The target is dimethyladenosine transferase from Blastocystis sp. subtype 4.

Target sequence: MIRLCFQRKNKTLAAIFKNKNVIEMLEENYQTFCSLNNKVPEDHDLKALVISVLEETGFADSRASKMSIEDFLTLLNAFLSKDIHFA

Starting binder, a nanobody numbered sequentially along its chain: DVQLVESGGGLVQAGGSLRLSCAASGFTFSSSFMYWGRQAPGKGREWVSGINEDGGDYAYASSVKGRFTISRDNAKNTLYLQMNNLKPEDTALYYCVKLEFPESGGFPFYPTGIYWGQGTQVTVSS

Computed backbone of the complex, before any changes:
């Protein structure tokens, strides 16, 4: 929700996604996604991939509380296109 | 069970209009962020338009701005997309999406669940 972003106004997206618990959750979701879809997991550094998406979209230094709906959907779509799943 | 059922697609000539509906059930619709996505043949999915819980804030992809209008009726648990001045490049499978977030401002600003409808086909002939 957009209101959740405002509650995190002191952190950049890079800081949010560099958290090891977040990265571990995303890695688990990636492995589950691959298993359910009969896909061989790629040998990649998930943290590096997440950071590269933030940099390519231009949102790495953005604060979550300042993101518009358009910014959020752009970033979400970029994550999904790399098979980075949040659930 | 979350269910999202789209309708209102069809074949229309360029310049025409369609109104898509997404009937939602199995969750509190009025508390959910919703968006329309689309996928054209041979292309990746793209977002089209999103809307917050009460309809007071919304956004459009640049390719549809000024032609499409997103709305919601929380009393009927229904999301809408009014599509005017349709173009052949609007041809795609259109689907509604429910994003699930932690109820309070929890650690992740990102969703904890994503639920997709099956989609409704829109075909715009030249």
């Amino acid at each position: 929700m957009i209101r959740l972003c405002f509650q995190r106004k002191n952190k950049t997206l890079a800081a949010i996604f560099k958290n090891k618990n977040v990265i571990e959750m995303l890695e688990e979701n990636y492995q589950t996604f691959c298993s359910l879809n009969n896909k061989v997991p790629e040998d990649h550094d998930l943290k590096a991939l997440v950071i590269s998406v933030l940099e390519e979209t231009g949102f790495a230094d953005s604060r979550a509380s300042k993101m518009s709906i358009e910014d959020f959907l752009t970033l979400l779509n970029a994550f999904l296109s790399k098979d980075i799943h949040f659930a | 069970d979350v269910q999202l059922v789209e309708s209102g697609g069809g074949l229309v000539q360029a310049g025409g209009s369609l109104r898509l509906s997404c009937a939602a059930s199995g969750f509190t619709f009025s508390s959910s962020f919703m968006y329309w996505g689309r996928q054209a043949p041979g292309k990746g999915r793209e977002w089209v338009s999103g809307i917050n819980e009460d309809g007071g804030d919304y956004a459009y992809a640049s390719s549809v701005k000024g032609r499409f209008t997103i709305s919601r009726d929380n009393a009927k648990n229904t999301l809408y997309l009014q599509m005017n001045n349709l173009k052949p490049e609007d041809t795609a499978l259109y689907y509604c999406v429910k994003l699930e977030f932690p109820e309070s401002g929890g650690f992740p600003f990102y969703p904890t669940g994503i639920y997709w409808g099956q989609g409704t086909q829109v075909t715009v002939s030249s």

All structures and outcomes here are computed predictions, plausible but untested by experiment.

What does serine in place of the binder's Tyr35, in CDR1, do?

Result: Predicted binding is far weaker than for the starting design. Tyr35 rests against target Leu73 and Leu76, whereas the serine candidate has no reliable placement. Serine is probably too small to cover these helix residues.

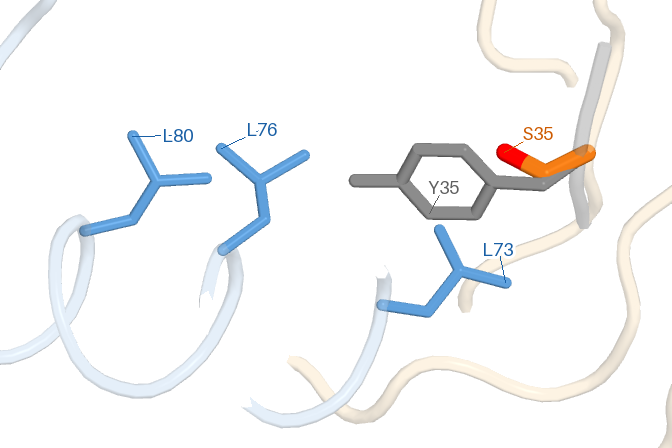
Serine (new, orange) in place of Tyr35 (old, gray), overlaid on the earlier pose, with target Leu73, Leu76 and Leu80 (blue). Each close-up shows one of several predicted models, with close polar atoms joined by dashes; only those that persist from model to model count as bonds in the text.

How does glutamine in place of binder Tyr35 fare?

Result: It ranks far worse, and its binding position is uncertain. Glutamine is longer than serine, but it lacks the broad ring that seems to suit target Leu73 and Leu76.

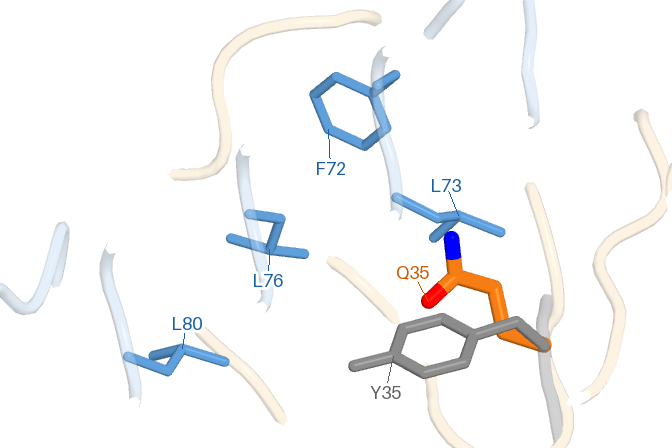
Glutamine in place of Tyr35, overlaid on the earlier pose, with target Phe72, Leu73, Leu76 and Leu80.

What about arginine in place of the binder's Gly50, in CDR2?

Result: The calculation strongly disfavors it. Gly50 only grazes target Ile69 and Leu73, and with arginine no dependable complex emerges. A long, charged side chain probably cannot fit beside these nonpolar residues.

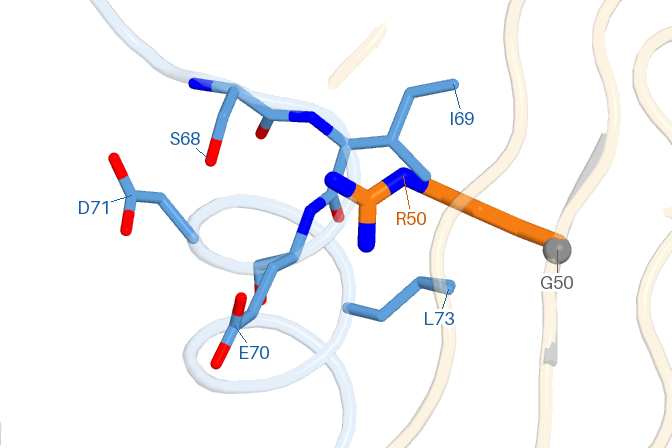
Arginine in place of Gly50, overlaid on the earlier pose, near target Ile69, Glu70 and Leu73.

What follows from isoleucine in place of Tyr110 and lysine in place of Thr112, both in the binder's CDR3?

Result: Predicted binding is essentially unchanged, so the starting design remains the current lead. Ile110 keeps tyrosine's contacts with target Phe17, Val22 and Phe86 but loses Met25, suggesting that this hydrophobic patch does not require a ring. Thr112 skims target Phe86 and Ala87, and lysine only Ala87. Binder Ile114 also loses target Leu80.

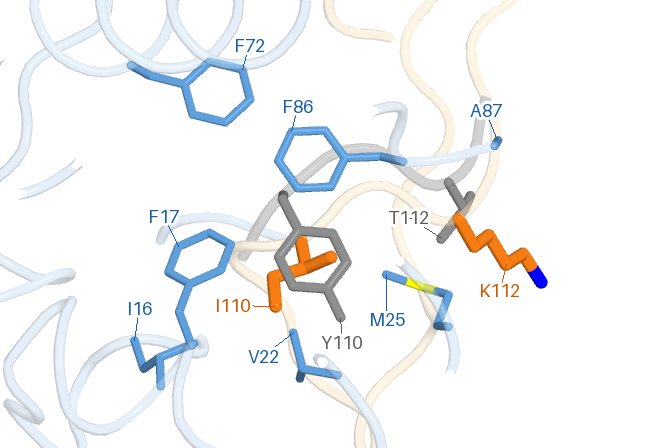
Isoleucine in place of Tyr110 and lysine in place of Thr112, with target Phe17, Val22, Met25, Phe86 and Ala87.

How does leucine in place of binder Gly50 compare?

Result: This candidate ranks far worse. Leucine makes fuller contact with target Ile69 and Leu73 and adds Phe72, while binder Phe109 gains target Leu75. However, binder Arg45 loses its backbone hydrogen bond to target Asn77, and binder Ile114 and Trp116 leave target Leu80. Bulk here may pry apart other parts of the interface.

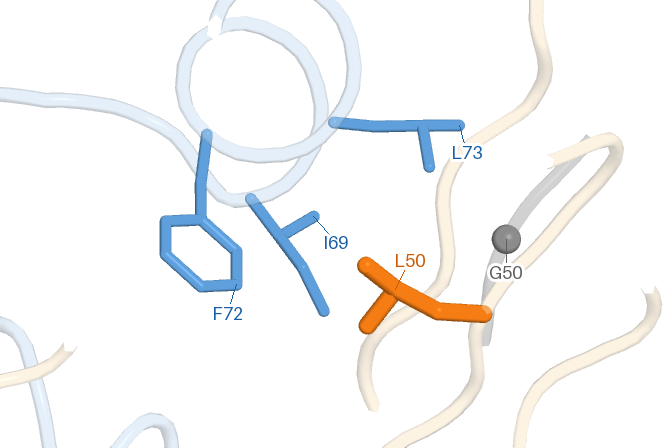
Leucine in place of Gly50, with target Ile69, Phe72 and Leu73.

What is the effect of asparagine in place of the binder's Ser31, in CDR1?

Result: It is computed to be about neutral and is not kept. Neither residue holds a steady contact with the target. Elsewhere, binder Trp47 gains target Asn77 and binder Ile114 loses target Leu80.

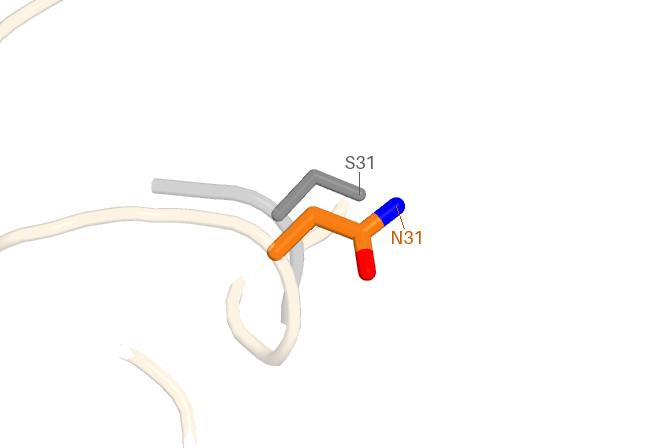
Asparagine in place of Ser31, with no target residue near enough to draw.

What happens with arginine in place of binder Tyr35 and valine in place of Phe107, in CDR3?

Result: The pair is predicted to impair binding severely. Beyond removing the ring at 35, it replaces Phe107, which lies against target Arg8 and Val22 and has a backbone hydrogen bond to Arg8. The candidate cannot be placed reliably, and the two effects cannot be separated.

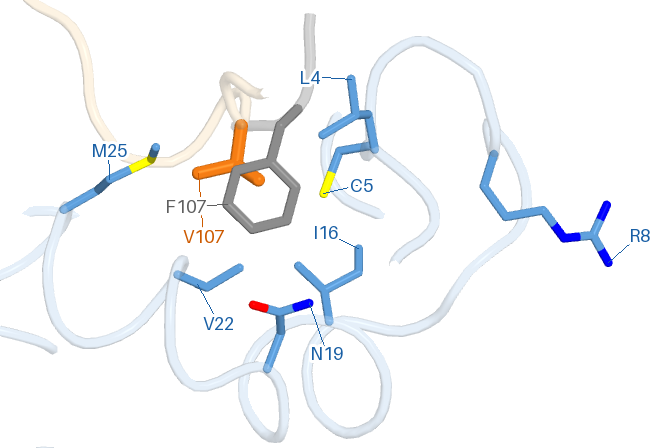
Valine in place of Phe107, near target Arg8, Ile16, Asn19 and Val22.

What happens with histidine in place of Phe107 and valine in place of Tyr110, in the binder's CDR3?

Result: Predicted binding is stronger, and this candidate becomes the current lead. His107 gives up target Arg8, keeps Val22, and both touches and hydrogen-bonds to Asn19, a loop residue whose amide suits a polar ring. Val110 retains target Phe17, Val22 and Phe86 but not Met25. Binder Ile114 gains target Phe86, while binder Phe109 and Pro111 lose target Phe17 and Phe72, respectively. Neither substitution can be credited alone.

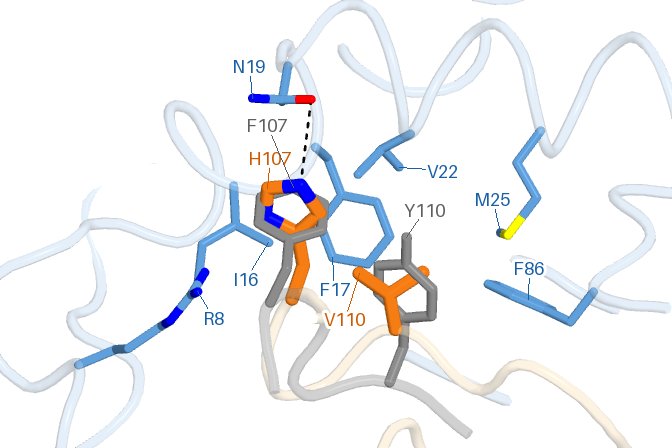
Histidine in place of Phe107 and valine in place of Tyr110, with target Arg8, Phe17, Asn19, Val22 and Phe86.

How does the binder respond to lysine in place of Gly50 and threonine in place of Pro102, in CDR3?

Result: The combination is computed to be highly unfavorable, and it yields no trustworthy bound arrangement. Pro102 has no steady target partner, while Gly50 sits close to target Ile69 and Leu73. Crowding by lysine would match the arginine and leucine results, though threonine may contribute.

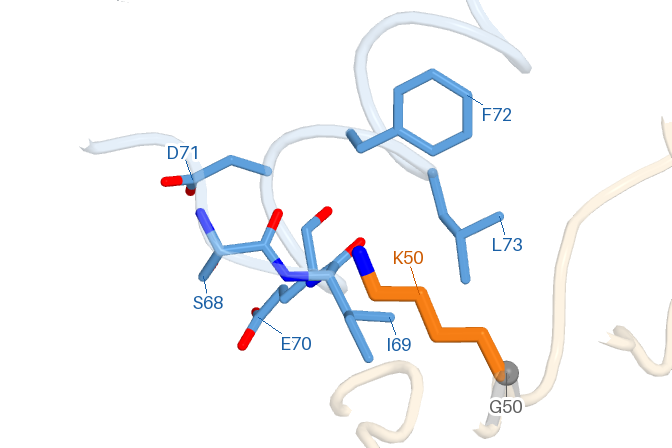
Lysine in place of Gly50, overlaid on the earlier pose, near target Ile69, Glu70 and Leu73.

Where does leucine in place of binder Tyr35 rank?

Result: It ranks far worse than the current lead. Leucine only brushes target Leu73 and Leu76, and the binder shifts. Binder Trp47 trades target Glu70 for Leu76 and a backbone hydrogen bond to Asn77, while binder Phe33 and Leu99 lose target Leu73 and Leu76, respectively. Hydrophobicity alone appears insufficient without tyrosine's reach and shape.

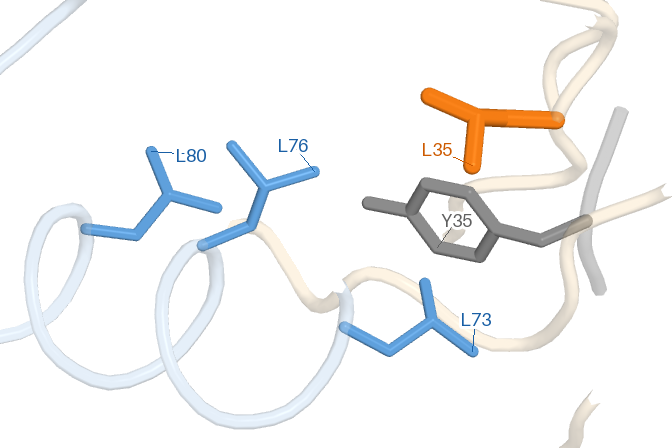
Leucine in place of Tyr35, with target Leu73, Leu76 and Leu80.

What about serine in place of Glu53, in the binder's CDR2, with valine in place of Ile114, in CDR3?

Result: The pair is disfavored by the calculation. Position 53 has no steady contact before or after. Ile114 leans on target Leu80 and Phe86, whereas the shorter valine just reaches Phe86 and Ala87. Lost packing is a plausible cause, though it is not isolated.

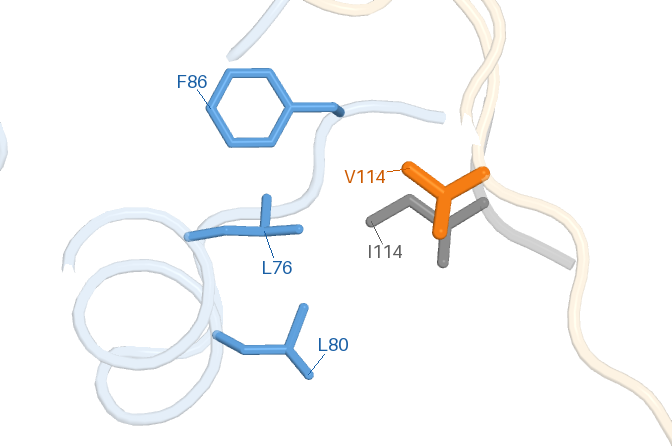
Valine in place of Ile114, with target Leu76, Leu80 and Phe86.

What does alanine in place of the binder's Gly106, in CDR3, do?

Result: The ranking is about the same, and the current lead stands. Glycine's faint contact with target Arg8 disappears. Binder Pro108 and Phe109 pick up target Gln7 and Leu4, respectively, while binder Ile114 loses target Phe86, changes that may offset each other.

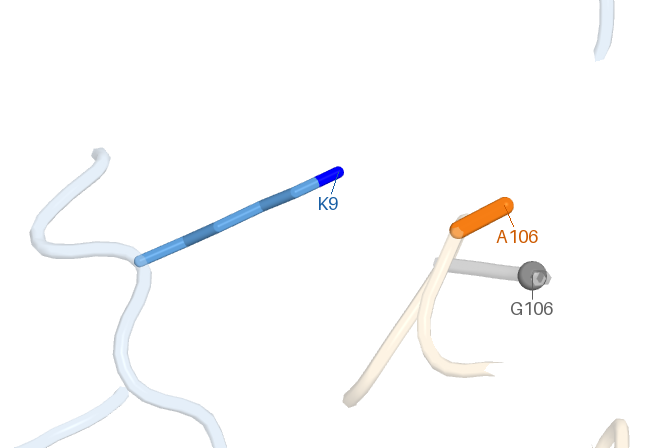
Alanine in place of Gly106, with target Lys9.

How does leucine in place of the binder's Ala59, in CDR2, fare?

Result: Predicted binding is much weaker. Alanine's methyl group fits against target Ile69 and Glu70, and the leucine candidate finds no convincing position. There is probably too little room for a branched side chain.

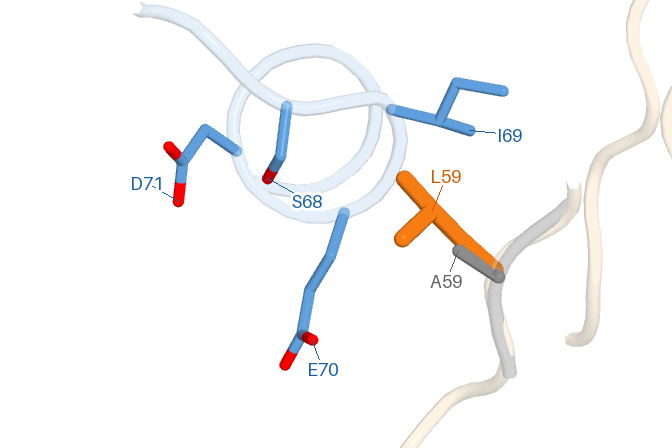
Leucine in place of Ala59, overlaid on the earlier pose, with target Ser68, Ile69, Glu70 and Asp71.

What follows from leucine in place of binder Tyr35 together with tyrosine in place of Phe101, in CDR3?

Result: This candidate ranks far worse. Leu35 again scarcely reaches target Leu73 and Leu76, and binder Phe33 loses Leu73. Phe101 contacts target Phe72, but tyrosine has no steady partner. Since Leu35 alone is strongly disfavored, tyrosine's share is unclear.

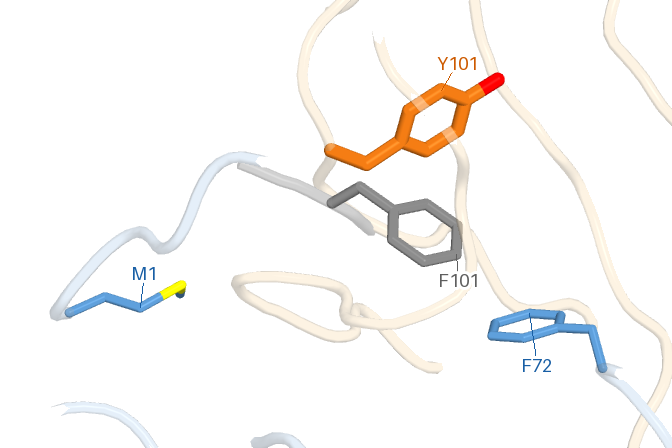
Tyrosine in place of Phe101, with target Met1 and Phe72.

What is the effect of serine in place of the binder's Phe33, in CDR1?

Result: It is predicted to impair binding greatly. Phe33 spans target Ile2, Ile69 and Leu73, a nonpolar surface that small, polar serine presumably cannot cover. The candidate's placement is unresolved.

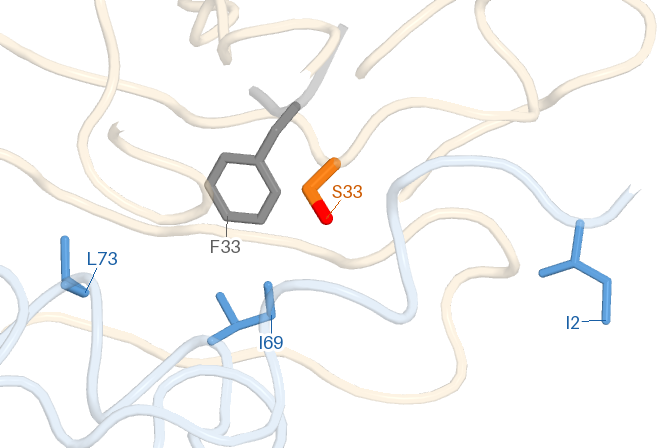
Serine in place of Phe33, with target Ile2, Ile69 and Leu73.

What is the effect of serine in place of binder Pro102?

Result: The calculation favors it, and it joins His107 and Val110 in the current lead. Neither proline nor serine steadily touches the target. Binder Phe109 regains target Phe17, while binder His107 loses target Val22. Releasing proline's backbone constraint may let CDR3 settle differently, but the contacts do not clearly explain the gain.

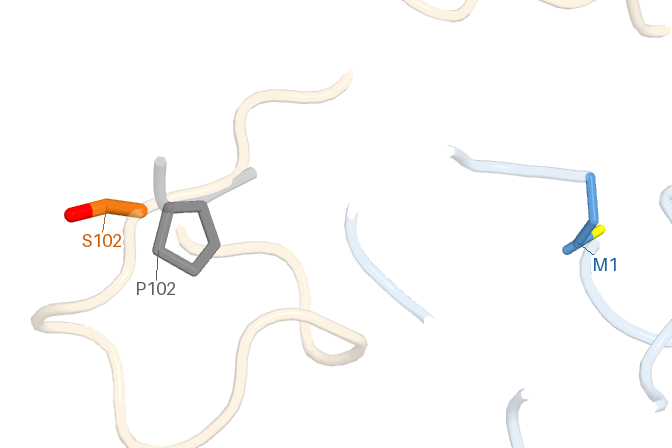
Serine in place of Pro102, with target Met1.

How does leucine in place of binder Phe101 compare?

Result: Predicted binding is weaker. Leucine contacts target Leu4 instead of Phe72, so a useful pairing of aromatic rings may be lost. Binder Trp47 and Phe109 also lose target Asn77 and Phe17, respectively, and the hydrogen bond between the backbones of binder Gly113 and target Phe86 disappears.

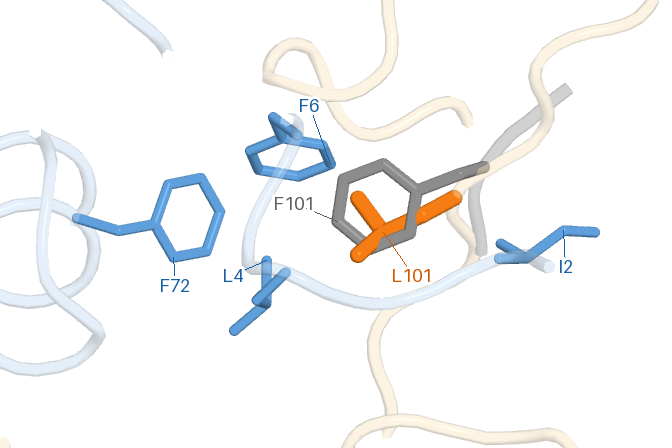
Leucine in place of Phe101, with target Ile2, Leu4, Phe6 and Phe72.

The best design overall carries serine in place of Pro102, histidine in place of Phe107 and valine in place of Tyr110. It ranks far better than the start, and its interface is predicted with moderate confidence.

Final sequence: DVQLVESGGGLVQAGGSLRLSCAASGFTFSSSFMYWGRQAPGKGREWVSGINEDGGDYAYASSVKGRFTISRDNAKNTLYLQMNNLKPEDTALYYCVKLEFSESGGHPFVPTGIYWGQGTQVTVSS

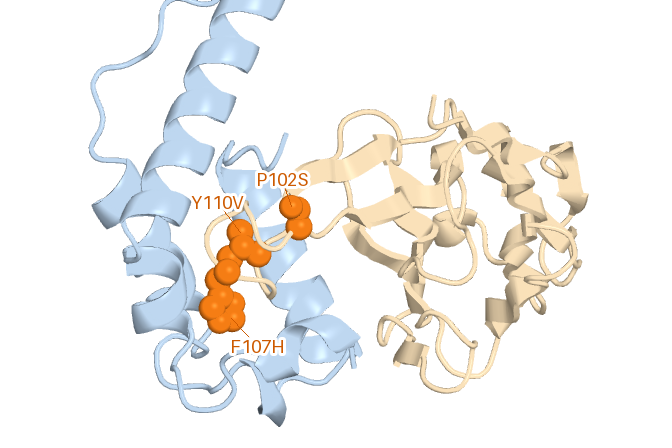
The final complex, with the target pale blue, the binder pale orange and the substituted side chains as orange spheres.

The predictions favor a largely hydrophobic binder surface over the target helix running through Ile69 to Leu80. Aromatic rings suit binder positions 33, 35 and 101, supported by Trp47, Leu99, Ile114 and Trp116, while Gly50 and Ala59 are best left small. Binder Phe109 and Val110 cover the patch around target Phe17, where position 110 accepts a branched nonpolar residue. Polar links join binder Lys65 to target Glu70 by a salt bridge, and binder Gly113 to target Phe86 through their backbones.

Serine is favored over proline at binder position 102, and histidine at 107 is favored together with Val110. In the final model His107 lies against target Arg8 and Ile16, so its earlier hydrogen bond to Asn19 should not be relied on. The calculations argue against adding bulk at binder positions 50 or 59, removing the rings at 33, 35 or 101 and, less certainly, shortening Ile114.